The target was chorismate lyase from a Gammaproteobacteria bacterium, possibly one domain of the full protein: MIKNNVKILRKLTEKRKLDRSCSSVEESLPPFLRAVLLADGTVTSLISAFMGEEIDVLTVEQSFIKMPEELSFLELEKDANAFVRKVNLIGRTTNKQYAYAESLLNPAFIEEDLFRALTNEGVGMGAVLRNKAQGSYREIINIDDTSTKIAERTYAVYLNGRPCILITEAFTIDNF

The starting design was a 72-residue minibinder: SKAERMMAFIMLYGRQIEAQAEAYEAMKENGASFEDYPGGSFASEAQIQEMYSILDELLDMFEEFMEEEEAQ

The site combined a hydrophobic surface, including target F32, A35, L46 and F50, with polar patches around R10, R34 and the S23–V25 loop. The binder laid two helices across this region and paired a short strand with the target's strand at R138. All structures and binding effects described here were predicted computationally, and none was measured at the bench. Each variant was compared with the baseline, meaning the best design up to that point.

The first variant combined Y13F and F34P. Binder Y13, in the first helix, had rested against target A35, and binder F34, in a loop, against target Y137. The calculation favored the pair, which became the baseline. Both new residues kept those partners, while binder E35 gained a hydrogen bond to the target's G161 backbone and binder Q20 lost target D40. Removing a hydroxyl may have suited the nonpolar surroundings of A35, and proline may have stiffened the loop, but their contributions could not be separated.

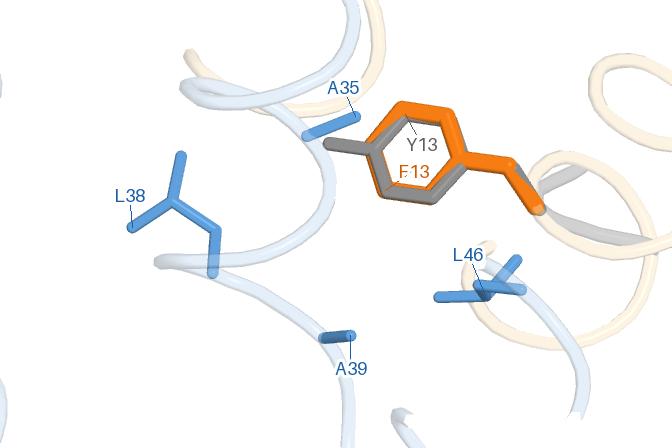
Y13F is shown with target A35, L38, A39 and L46, with the old side chain gray, the new one orange and target residues blue. In every panel, a dashed line is a polar contact in that particular model; the discussion ignores those that don't recur across predictions.

Next came M11D, A21Q and E50D. In the first helix, M11 had lain against target N5 and L9, and A21 had grazed target R16. In the second, E50 had hydrogen-bonded to target S23 and S24 and to the backbone of S24 and V25, also touching L38. This variant ranked lower. D11 only brushed L9, Q21 had no lasting partner, and D50 held the serines but lost V25 and L38. Aspartate was probably too short to span that loop and too polar to replace methionine.

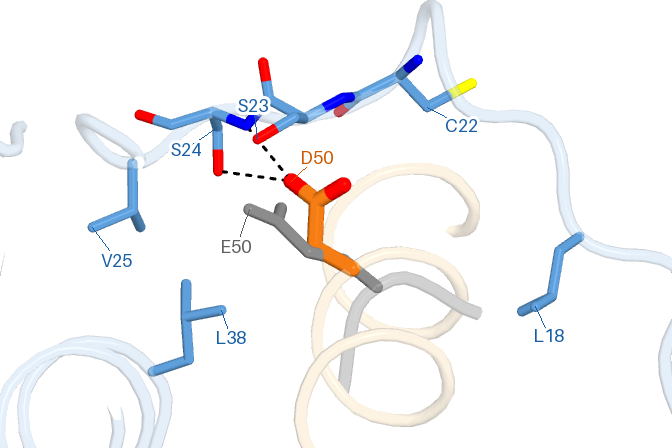
E50D is shown with target S23, S24, V25 and L38.

M7R, M11G and A46Y were then tried together. Binder M7 had lightly touched target I2, N5 and V6, M11 had covered N5 and L9, and A46 had skimmed target L18. The modelled interface deteriorated. Y46 reached target S24, but neither R7 nor G11 kept a stable contact. Glycine offers no side chain and tends to destabilize helices, so it was a plausible contributor.

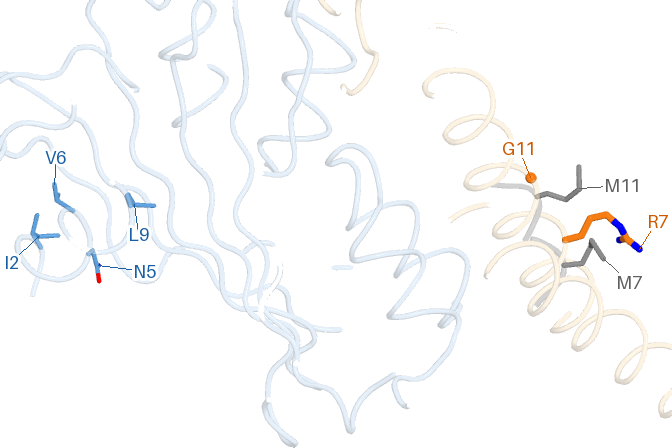
M7R and M11G are shown with target I2, N5, V6 and L9.

E50P and Y52M altered the second helix, where E50 had gripped the serine loop and Y52 had leaned on target L12, T13 and R16. The calculation disfavored this variant. P50 retained only target L38, M52 disengaged, and the binder shifted, finding new contacts but losing the backbone bond from its G40 to target R138. Proline could not replace the carboxylate's hydrogen bonds and may also have distorted the helix.

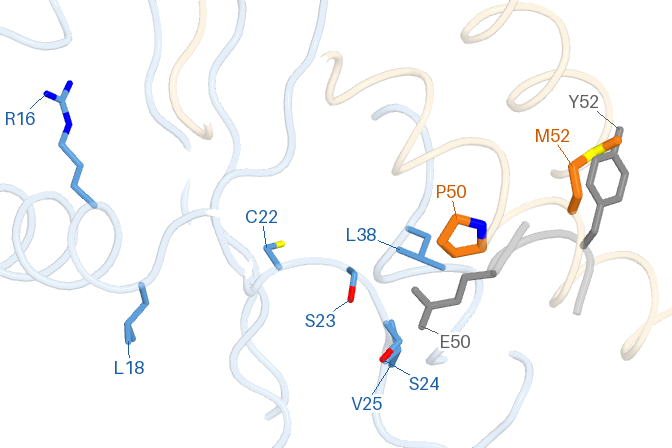
E50P and Y52M are shown with target R16, L18, S23, S24, V25 and L38.

The following variant carried F9Y and M61E. Binder F9 had sat among target F32, A35, V36, L46 and F50, and binder M61 beside target P31. It ranked higher and became the baseline. Y9 contacted F32, A49 and F50, E61 stayed with P31, and binder G39 gained a backbone hydrogen bond to target S136. The hydroxyl may have drawn the ring toward a more exposed position, though the contacts did not clearly explain the gain.

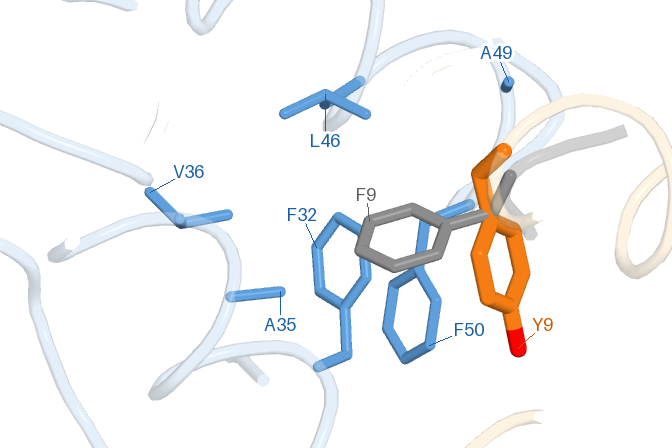
F9Y is shown with target F32, A35, V36, L46, A49 and F50.

G39M and E61I replaced the loop glycine bonded to target S136 and the glutamate beside target P31. These substitutions were expected to reduce affinity sharply. I61 still met P31, but M39 merely grazed target D40 and R130. The S136 bond disappeared, as did the bond between binder G40 and target R138. Glycine probably allowed a backbone shape that methionine could not easily adopt.

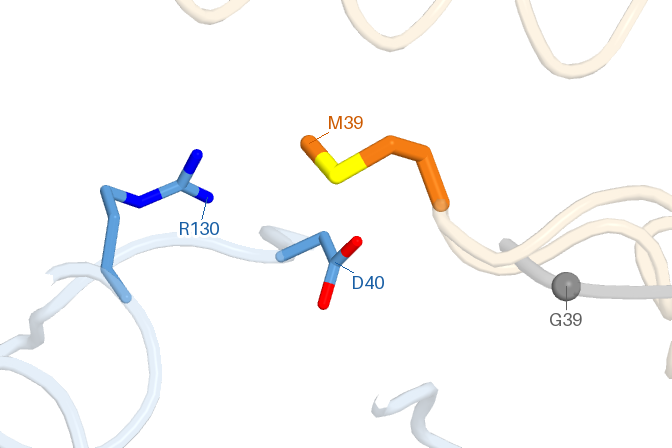
G39M is shown with target D40 and R130, with the old binder laid onto the new pose.

G40Y and E50N involved the strand glycine paired with target R138 and the glutamate at the serine loop. The variant ranked far lower. Y40 preserved the backbone pairing, whereas N50 touched target S23 and L38 without any of the former hydrogen bonds. Losing that network seemed the likelier cause, although a bulky tyrosine could also have strained the strand.

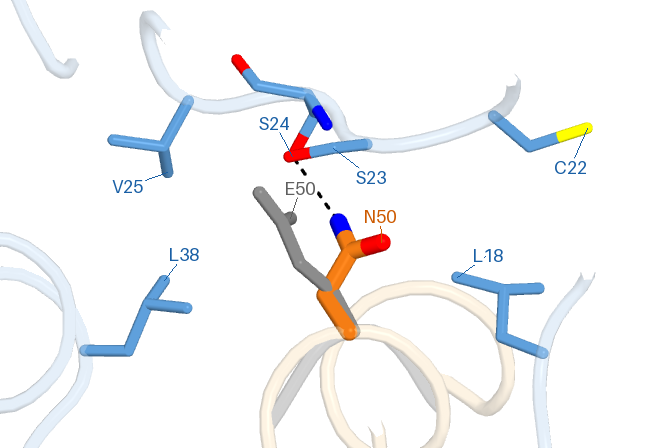
E50N is shown with target S23, S24, V25 and L38.

F13K and F42Y changed two aromatic residues. Binder F13 had contacted target A35, while F42 had lain against target Y137 and E139 and bonded to the R138 backbone. The calculation strongly disfavored the pair. It could not place the binder reliably, so no new contacts could be read. Burying a charged lysine near A35 would be costly, but that explanation remained conjecture.

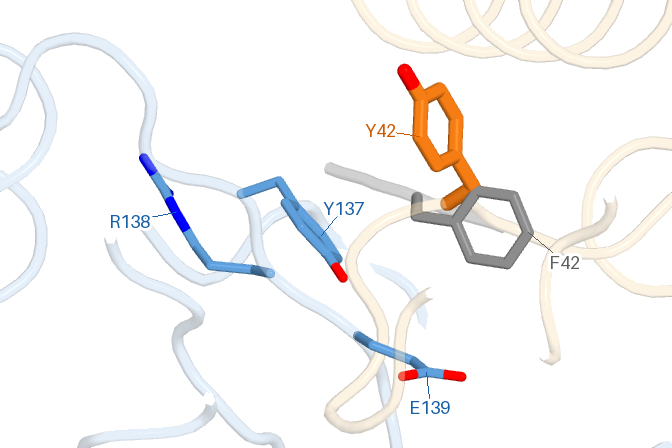
F42Y is shown with target Y137, R138 and E139, with the variant laid onto the earlier design's pose.

Y9F, Q47R and E50A followed. Binder Y9 had touched target F32, A49 and F50, Q47 had brushed target I140, and E50 had held the serine loop. The modelled interface deteriorated markedly. F9 added target A35, V36 and L46, and R47 met L38 and I140, but A50 made no hydrogen bonds and binder F42 lost its bond to target R138. The extra packing apparently could not make up for the missing polar contacts.

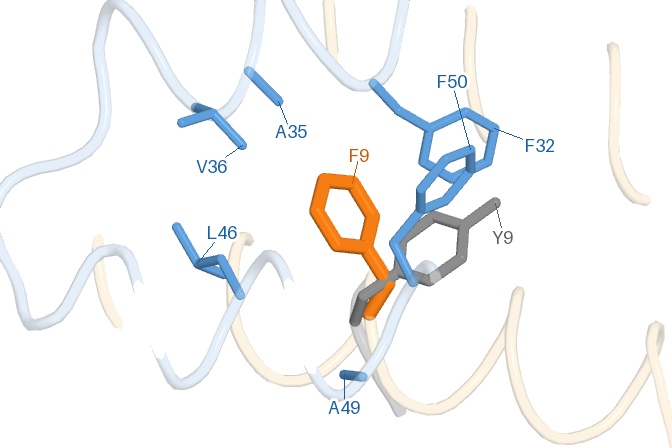
Y9F is shown with target F32, A35, V36, L46, A49 and F50.

Another variant joined Q47R to L12M and Q49N. Binder L12 had rested on target S45 and L46, Q47 lightly on I140, and Q49 on L18. The combination was expected to enhance affinity and became the baseline. M12 kept the same partners, R47 lay against target L38, and N49 moved to target R16. Flexible methionine may have fitted more comfortably, and arginine's long aliphatic stem could cover a leucine, but no single substitution could be credited.

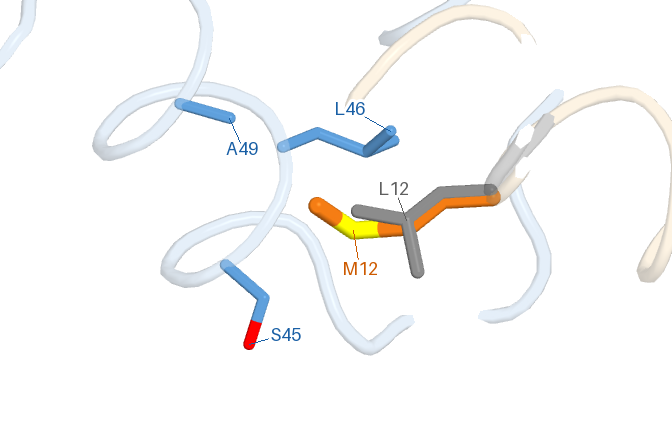
L12M is shown with target S45, L46 and A49.

R5L and Y37W came next. Binder R5, in the first helix, had hydrogen-bonded to the backbone of target A49 and F50 and touched G52, while loop residue Y37 had skimmed target S136. This variant ranked much lower. W37 reached target Y137, but L5 only grazed A49 and G52. Arginine had probably capped exposed carbonyls at the end of a target helix, which leucine cannot do.

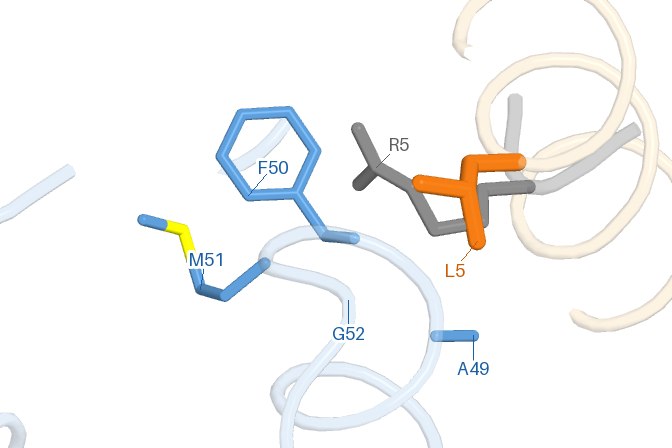
R5L is shown with target A49, F50, M51 and G52.

Y9F was then paired with L58M. Binder Y9 had contacted target F32, A49 and F50, and L58, in the second helix, target P31 and F32. A large reduction in affinity was expected. F9 exchanged A49 for A35, V36 and L46, and M58 added A35, while binder N49 lost target R16. The broader hydrophobic contact did not explain the decline.

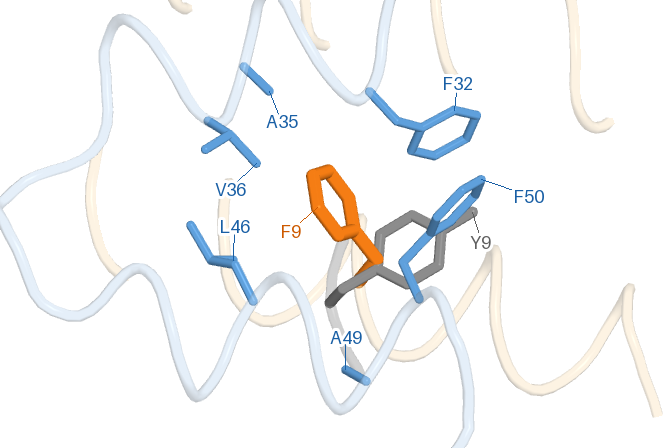
Y9F is shown with target F32, A35, V36, L46, A49 and F50.

Y9F also appeared with F42V and E50A. The original binder residues had engaged, respectively, the target's F32 patch, Y137 and R138, and the serine loop. The calculation heavily disfavored this set. F9 again spread toward target V36 and L46, and V42 kept both partners, but A50 only brushed the loop. Binder R5 also lost its bond to target F50. Removing the carboxylate was again a likely cost.

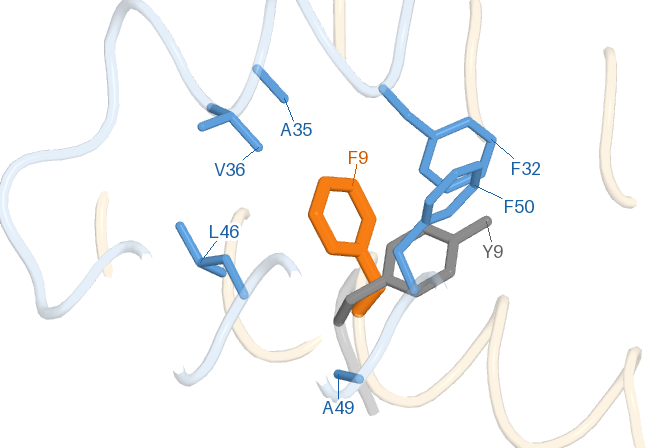
Y9F is shown with target F32, A35, V36, L46, A49 and F50.

L58M and M66Y both lay in the second helix, where L58 had covered target P31 and F32 and M66 had lacked a regular partner. The modelled interface deteriorated severely. M58 retained only P31, Y66 grazed target I2 and K3, and binder F42 lost target Y137, although binder D56 gained a salt bridge to target R20. Both variants containing M58 had fallen steeply, suggesting that leucine's branched shape fitted better.

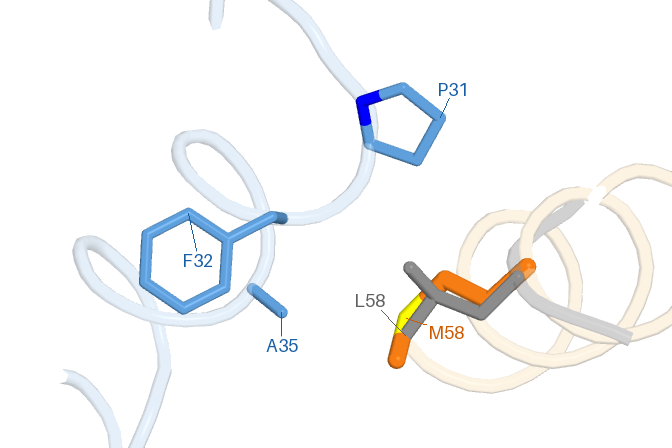
L58M is shown with target P31, F32 and A35.

Y9F and M66Y together replaced the tyrosine beside target F32, A49 and F50 and the unengaged methionine. The variant ranked lower. F9 again traded A49 for A35, V36 and L46, and Y66 skimmed target I2 and K3. Binder M12 lost target S45, and N49 lost target R16. Every return to F9 had accompanied a decline, consistent with a preference for tyrosine, though that substitution was never tested alone.

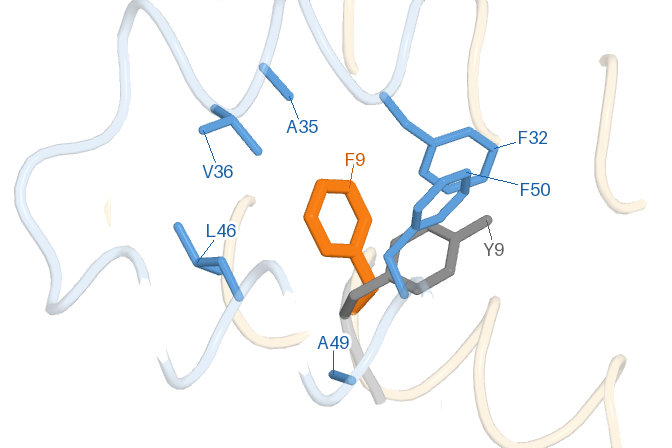
Y9F is shown with target F32, A35, V36, L46, A49 and F50.

The best design therefore carried F9Y, L12M, Y13F, F34P, Q47R, Q49N and M61E. It ranked far higher than the start and had a confidently predicted interface: SKAERMMAYIMMFGRQIEAQAEAYEAMKENGASPEDYPGGSFASEARINEMYSILDELLDEFEEFMEEEEAQ

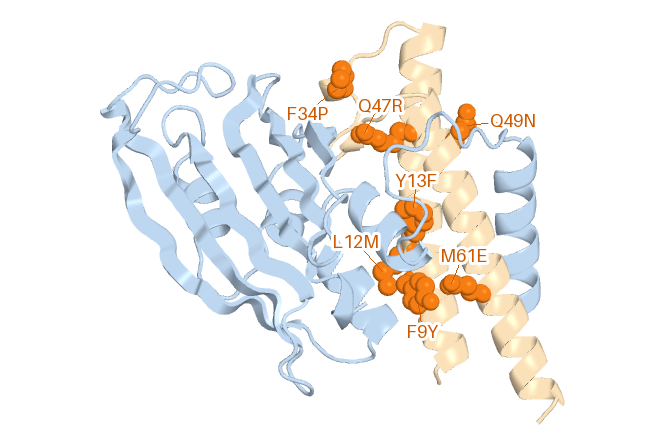
The whole final complex is shown with the target pale blue, the binder pale orange and side chains differing from the start as orange spheres.

For this target, the predictions favored a hydrophobic center held by well-placed polar contacts. At the center were binder Y9 against target F32 and F50, M11 against L9, M12 against L46, F13 against A35, and L58 against P31 and F32. Around it, they favored a glutamate at binder position 50 to span the target's S23–V25 loop, arginine at position 5 for the backbone of A49 and F50, and glycines at positions 39 and 40 beside S136 and R138. Binder D56, D60 and E63 formed salt bridges with target R10, and E57 with target R34, but these were never varied.

Since substitutions always came in groups, these preferences remained inferences. The predictions argued against shortening or neutralizing E50, removing the hydrogen-bond donors of R5, enlarging the glycines, placing charge at positions 11 or 13, and swapping L58 for methionine. Additional hydrophobic contacts alone were a poor guide to which variants the calculation favored.